Scientist: The target is a bacterial ASCH domain-containing protein: MQNYPEKTCSIDRLVTHTKLVEAALAGKKTQQRRNGVYGYPNEEFELEGVTFVITDLKQERLGDMTDVEAQAEGYPTLAMYKDLILRMHAGMKWDDDGVAWVHSFAIK

The starting nanobody, numbered sequentially along its chain, is: EVQLVESGGGLVQAGESLRLSCAASGSISSYRKVGWYRQPPGKQREGVAAILKDGTIEYAESVKGRFAISKANAKNTVYLQMNSLRPEDTAVYYCKVGRSFLAYWGQGTQVTVSS

A model of the two together, with the target as the first chain:
Amino acid sequence: MQNYPEKTCSIDRLVTHTKLVEAALAGKKTQQRRNGVYGYPNEEFELEGVTFVITDLKQERLGDMTDVEAQAEGYPTLAMYKDLILRMHAGMKWDDDGVAWVHSFAIK
Amino acid sequence: EVQLVESGGGLVQAGESLRLSCAASGSISSYRKVGWYRQPPGKQREGVAAILKDGTIEYAESVKGRFAISKANAKNTVYLQMNSLRPEDTAVYYCKVGRSFLAYWGQGTQVTVSS
Repeated sequence: MQNYPEKTCSIDRLVTHTKLVEAALAGKKTQQRRNGVYGYPNEEFELEGVTFVITDLKQERLGDMTDVEAQAEGYPTLAMYKDLILRMHAGMKWDDDGVAWVHSFAIK
Repeated sequence: EVQLVESGGGLVQAGESLRLSCAASGSISSYRKVGWYRQPPGKQREGVAAILKDGTIEYAESVKGRFAISKANAKNTVYLQMNSLRPEDTAVYYCKVGRSFLAYWGQGTQVTVSS
């Protein structure tokens, strides 16, 4: 019943930044947003030798994020999450009308 | 960094046509979505037309068959041909180019359609 689009990148690229990998290993980071699909439910991936599994995959509107979603991404607040992303892309603005693919995961 | 400048707005009578242009200061070919939004007086901004990177074109239902979006990558320009204009098409029209979670926006051009 769930028809997902083709992946746009390898699942091994889902979580790459060192501090975010640490947050995932600590159980604090449970989601990763991407503009496309990197992995499907029940797919597995490793972070520093630890196996994780994708537990859910859904689209969410960026304008609907709160601190709760930012914390699932591994950031204390939504403002900090947005600020980091904005710093990497000079001149752009946060796109509340954007839609992200939300990859939920847990240690297997 | 990309700046977007809209032009081609103005005052026209119902039934007439206008062509909007959006000139980008840099390449637009790599963006996931390029398009037009509008904000009618006293209302929230709404999507009008978009071209996705894979070539898919989307239109708001209210403009299908009357508006046509196109782009010229070599000129870094996005166009909106607006035919059979109606008073309810009155709005500030904005160009947007977006990728990832972020977008560049233009400053907007006013379109006013009198009956």

All structures and binding changes here are computed predictions, not measurements.

Does the design with Arg99Leu, Ser100Thr and Leu102Val in CDR3 hold the target more tightly?

Colleague: Seemingly yes, in the predictions, and it becomes the parent sequence. Leu99 settles against target Met92, and Thr100 against target Asn35 and Ala100, where the old side chains only grazed Met92 and Asn35. The smaller Val102 keeps target His89, Met92 and Lys93 but gives up Ile85, Leu86 and Trp94. Snugger packing may explain the gain, though no single substitution can be credited.

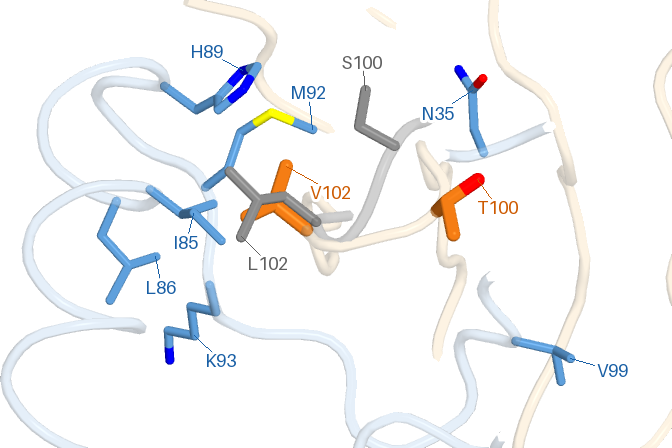
Leu102Val and Ser100Thr near target Asn35, His89 and Met92, with old side chains gray, new ones orange and target residues blue. The close-ups each come from a single predicted structure, whose polar contacts are dashed; some don't hold up in repeat predictions, and the text doesn't count them.

Scientist: Would I regret ordering Arg32Thr with Thr100Lys?

Colleague: Probably; predicted binding gets far worse. In CDR1, Thr32 loses arginine's hydrogen bond to the target's Asn35 backbone, and Lys100 hardly reaches that residue. Binder Tyr37 and Lys96 also lose their bonds to target Asp97.

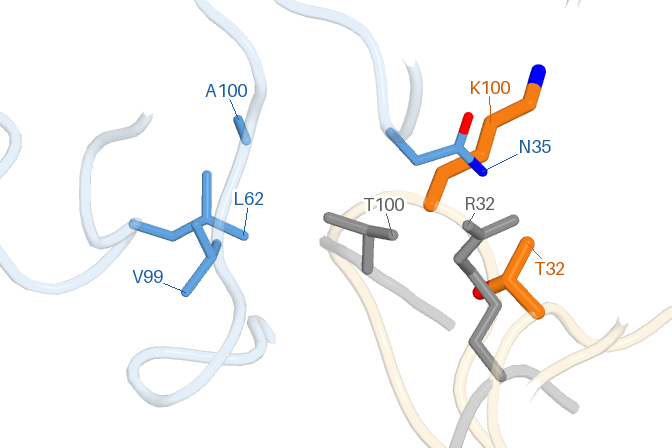
Thr100Lys and Arg32Thr near target Asn35 and Ala100.

Scientist: Would Lys96Arg in CDR3 help or hurt?

Colleague: It is predicted to hurt badly. Lys96 forms salt bridges with target Asp95 and Asp97, whereas the arginine design has no reliable placement. The charge is conserved, so the bulkier tip may be the problem.

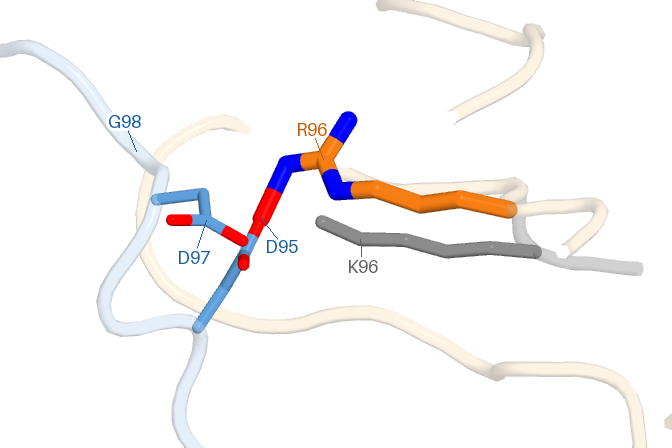
Lys96Arg beside target Asp95 and Asp97.

Scientist: Suppose Ile57Leu were present in CDR2. Would this be a poorer binder?

Colleague: No, it is predicted to be about as good. Neither side chain consistently touches the target, and the parent sequence keeps Ile57.

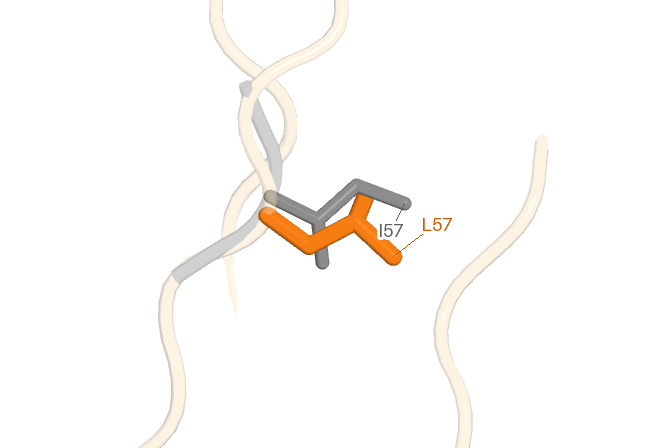
Ile57Leu, with no target residue close enough to draw.

Scientist: Does Thr100Arg improve complementarity?

Colleague: No, modelled binding worsens sharply. Threonine rests against target Asn35 and Ala100, while arginine leaves no trustworthy pose. A long, positive side chain may be unwelcome so near target Arg33 and Arg34.

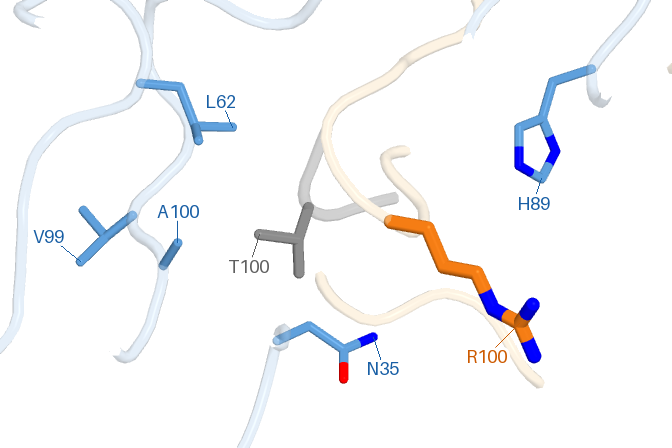
Thr100Arg near target Asn35 and Ala100.

Scientist: In brief, what is the expected effect of Gly98Ser in CDR3?

Colleague: It is expected to enhance binding, and it joins the parent sequence. Glycine made no lasting contact, but serine hydrogen-bonds to target Asp95, plausibly because a short hydroxyl suits that carboxylate. Binder Thr100 also shifts its packing from target Ala100 to target Gly98.

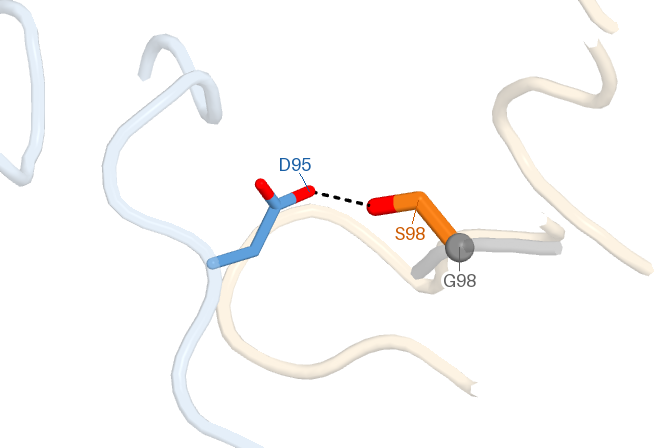
Gly98Ser beside target Asp95.

Scientist: Does Ser30Glu with Ser98Gly give a tighter hold?

Colleague: Seemingly not; the predicted grip loosens. Position 30 in CDR1 has no steady contact either way, while Gly98 forfeits the hydrogen bond to target Asp95. That fits serine's earlier benefit, though the glutamate could also contribute.

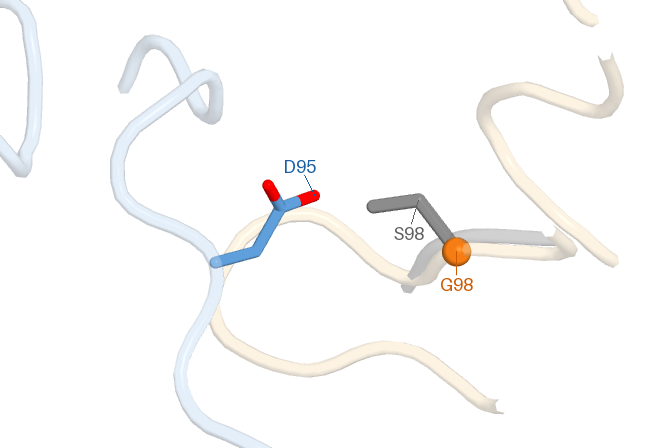
Ser98Gly beside target Asp95.

Scientist: Is Ser29Ala in CDR1 something I'd regret ordering?

Colleague: Not really; predicted binding is about unchanged. Neither residue engages the target, so the hydroxyl appears dispensable. The parent sequence stays as it is.

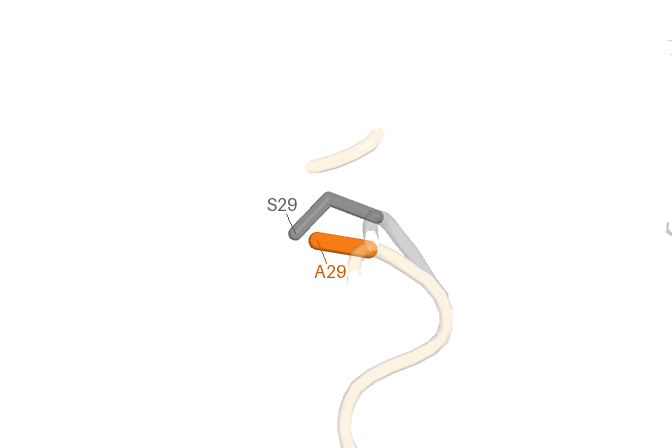
Ser29Ala, with no target residue within drawing range.

Scientist: Would Ser30Arg, Ile57Leu and Leu99Arg together help or hurt?

Colleague: Hurt, and heavily, by prediction. Positions 30 and 57 stay off the target, and Arg99 still lies against target Met92, but binder Ser98 loses its bond to target Asp95. Ile57Leu was neutral alone, which casts suspicion on the arginines without separating them.

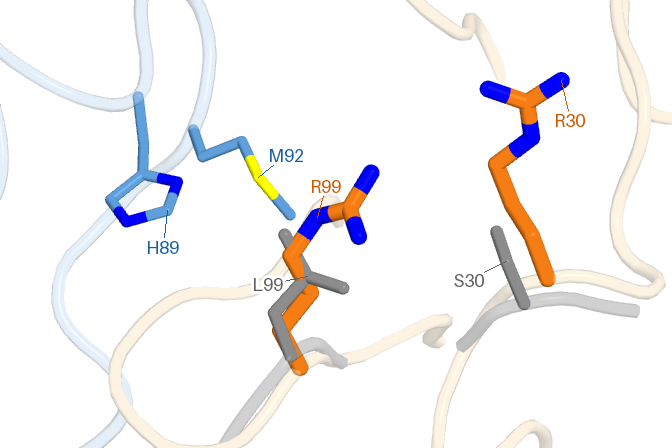
Leu99Arg and Ser30Arg, shown with target His89 and Met92.

Scientist: Suppose we had Arg32Tyr, Val102Tyr and Tyr104His. Would that be a poorer binder?

Colleague: Yes, a much poorer one in the model. Tyr102 trades target Lys93 for Ile85 and Leu86, hydrogen-bonding to the Ile85 backbone. In CDR3, His104 swaps packing on target Gly91 and Met92 for a bond to the Gly91 backbone. Tyr32 loses target Asn35 altogether. The new hydrogen bonds apparently cannot offset the losses.

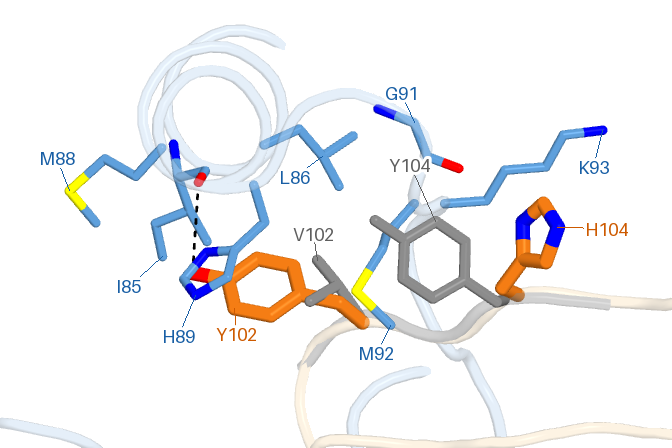
Val102Tyr and Tyr104His near target Ile85, Gly91 and Met92.

Scientist: Do Arg32Leu and Tyr104Trp improve the fit?

Colleague: No, computed binding falls steeply. Trp104 covers target Gly91 and Met92 as tyrosine did, but Leu32 cannot hydrogen-bond through its side chain and just brushes target Asn35. The bond from binder Ser98 to target Asp95 goes too. Either substitution could be responsible.

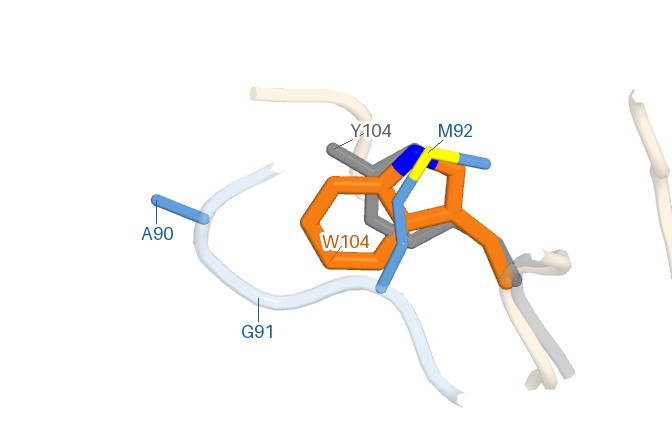
Tyr104Trp beside target Ala90, Gly91 and Met92.

Scientist: What effect should I expect from Thr100Ser?

Colleague: It is expected to diminish binding. Serine hydrogen-bonds to target Asn35 but loses threonine's packing against that residue and target Gly98. Binder Tyr37 and Lys96 also let go of target Asp97. Threonine's extra methyl may help seat the loop.

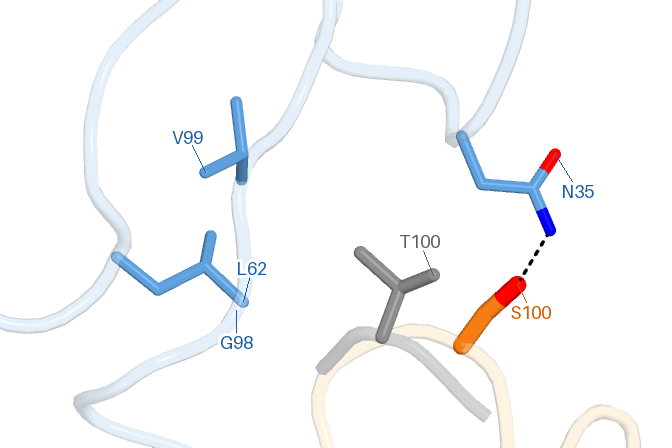
Thr100Ser near target Asn35 and Gly98.

Scientist: Does the design with Ser30Ile and Leu52Asp hold on more tightly?

Colleague: Seemingly yes; predicted binding improves, and this becomes the parent sequence. Neither position 30 in CDR1 nor 52 in CDR2 steadily touches the target before or after, so the contacts don't explain the gain.

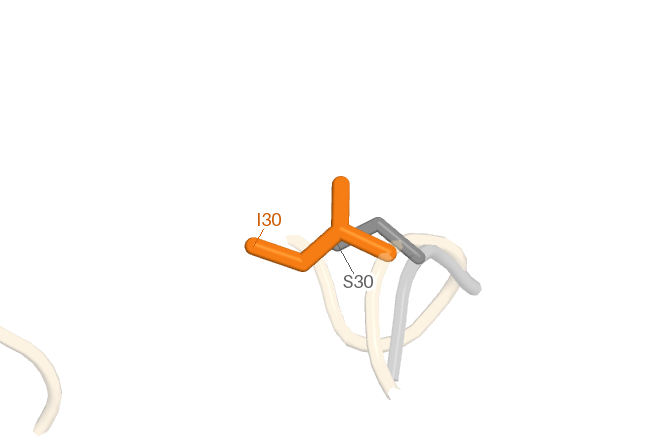
Ser30Ile, with no target residue near enough to show.

Scientist: Would I regret Ala103Asp in CDR3?

Colleague: Probably; predicted binding is far worse. Ala103 makes a backbone-to-backbone hydrogen bond with target Lys93 and sits against target Asp95. The aspartate design has no dependable pose, perhaps because it brings a larger, negative side chain up to that carboxylate.

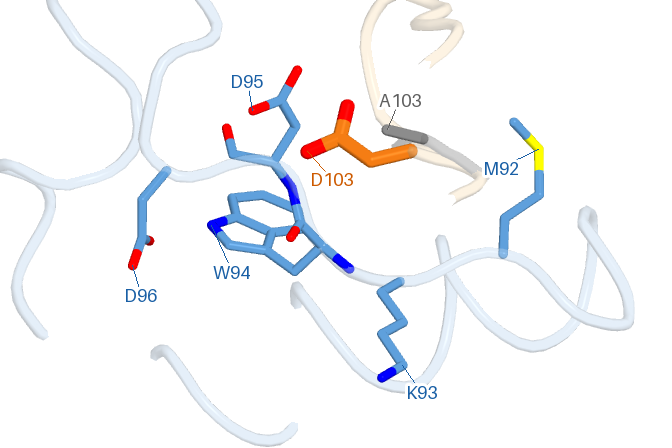
Ala103Asp laid onto the parent sequence's pose, near target Lys93, Asp95 and Asp96.

Scientist: Would Ser98His, Phe101Met and Val102His help or hurt?

Colleague: The prediction is that they hurt greatly, with no convincing pose to inspect. In the parent sequence, Phe101 in CDR3 nestles among target Arg33, Arg34, Leu62, Ile85, Trp94 and Ala100. A flexible methionine may fill that pocket less well than a ring, but Ser98's hydroxyl and Val102's compact shape are removed too.

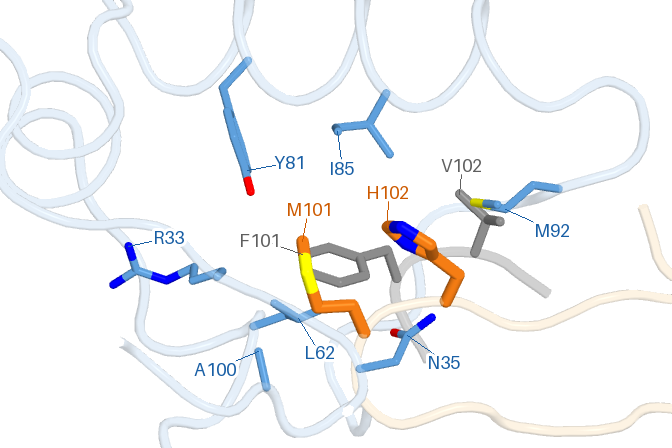
Phe101Met and Val102His near target Arg33, Leu62, Ile85 and Met92.

Scientist: Suppose Tyr31Ile were present in CDR1. Would binding suffer?

Colleague: Yes, severely, in the model. Tyr31 only skims target Met92, isoleucine makes no stable contact, and binder Thr100 slips off target Gly98. These small changes hardly explain such a drop; the ring might support the binder's own loops.

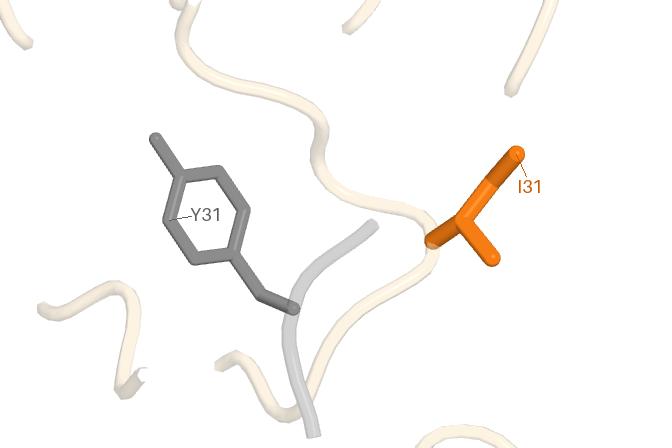
Tyr31Ile, with the old binder laid onto the new pose and no target residue close enough to draw.

Scientist: Do Ser98Arg and Val102Thr improve complementarity?

Colleague: No, predicted binding is much worse, and the placement is uncertain. Arginine could in principle pair with target Asp95 but may be too long for serine's place. Threonine puts a hydroxyl where valine packed against target His89, Met92 and Lys93. Their effects can't be separated.

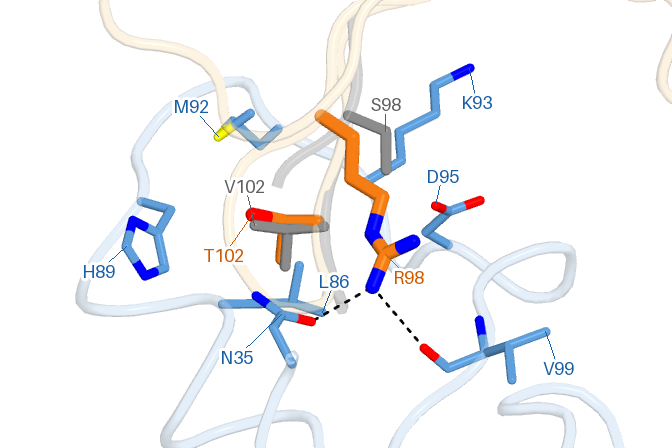
Val102Thr and Ser98Arg near target His89, Met92, Lys93 and Asp95.

Scientist: For my report, what is the expected effect of Arg32Phe?

Colleague: It is expected to diminish binding greatly. Both residues lie against target Asn35, so the contacts don't account for it. Arginine's charge, or the hydrogen bond it made in earlier poses, may matter, which would fit the threonine, tyrosine and leucine designs too.

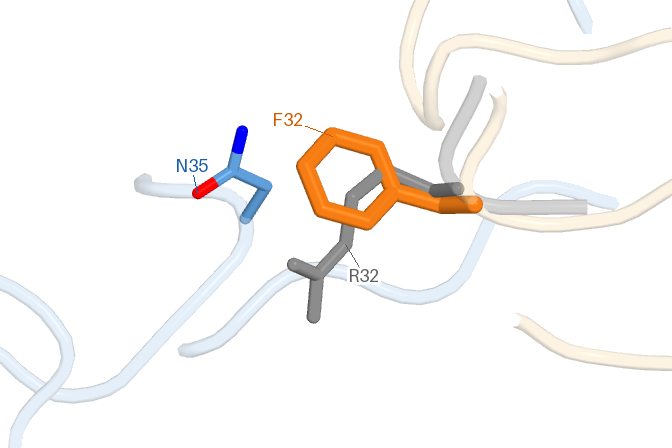
Arg32Phe beside target Asn35.

Scientist: Do Thr100Glu, Phe101Tyr and Ala103Gly tighten the hold?

Colleague: Seemingly not; the predicted grip loosens drastically. Glu100 gains a salt bridge to target Arg34 and a hydrogen bond to the Asn35 backbone. Tyr101 bonds to target Gln32 and the Arg33 backbone but packs less widely. Gly103 keeps the backbone bond to target Lys93 but no longer touches Asp95. Meanwhile, binder Tyr37 and Lys96 lose their bonds to target Asp97, and Ser98 its bond to Asp95. The new polar contacts seem a poor trade, even with binder Arg45 now pairing with Asp97.

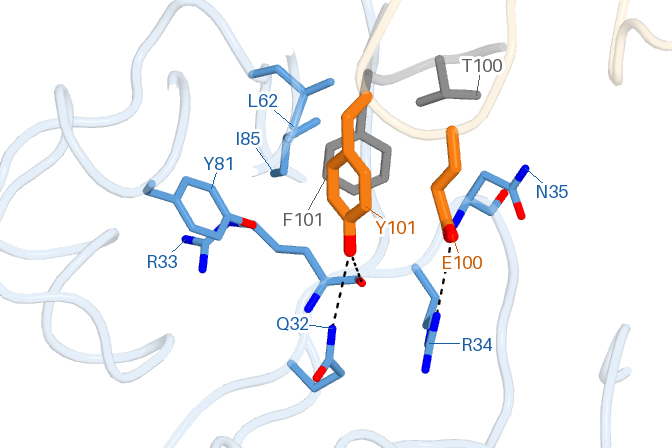
Phe101Tyr and Thr100Glu near target Gln32, Arg33, Arg34 and Asn35.

Scientist: Which design is best overall?

Colleague: The one carrying Ser30Ile, Leu52Asp, Gly98Ser, Arg99Leu, Ser100Thr and Leu102Val. It is predicted to bind far better than the start, with a confidently modelled interface: EVQLVESGGGLVQAGESLRLSCAASGSISIYRKVGWYRQPPGKQREGVAAIDKDGTIEYAESVKGRFAISKANAKNTVYLQMNSLRPEDTAVYYCKVSLTFVAYWGQGTQVTVSS

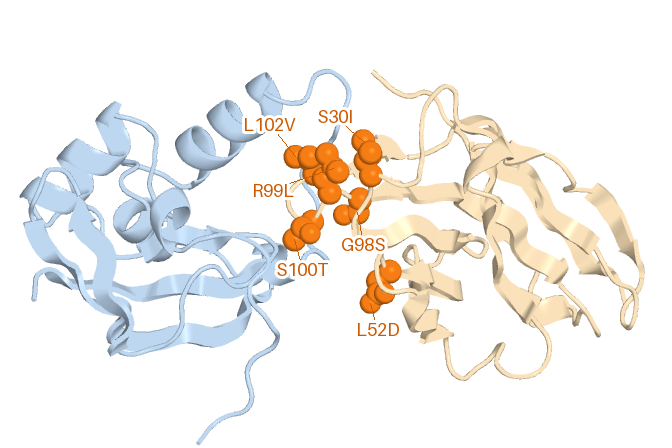
The whole final complex, with the target pale blue, the binder pale orange and side chains that differ from the start as orange spheres.

Scientist: So what does this target want from a binder?

Colleague: The predictions favor a closely fitted CDR3. Phe101 fills the pocket around target Leu62, Ile85 and Trp94, while the backbones of binder residues 101 and 103 bond to target Asp95 and Lys93. Leu99, Val102 and Tyr104 supply hydrophobic surface around target Met92. These side chains were only changed in combinations, so their individual worth is less certain.

The target's Asp95 and Asp97 favor precisely placed partners: lysine at binder position 96, a short hydroxyl at 98 and framework Tyr37. Position 100 does best with compact, branched threonine, and 103 with small, uncharged alanine. In CDR1, the predictions favor keeping Tyr31 and Arg32 despite their modest contacts. Ile30 and Asp52 help as a pair for unclear reasons, while positions 29 and 57 tolerate the mild changes tried.

They argue against arginine at 96, long charged residues at 100, aspartate at 103, and new hydrogen bonds that come at the cost of existing packing or the links to the target's aspartates.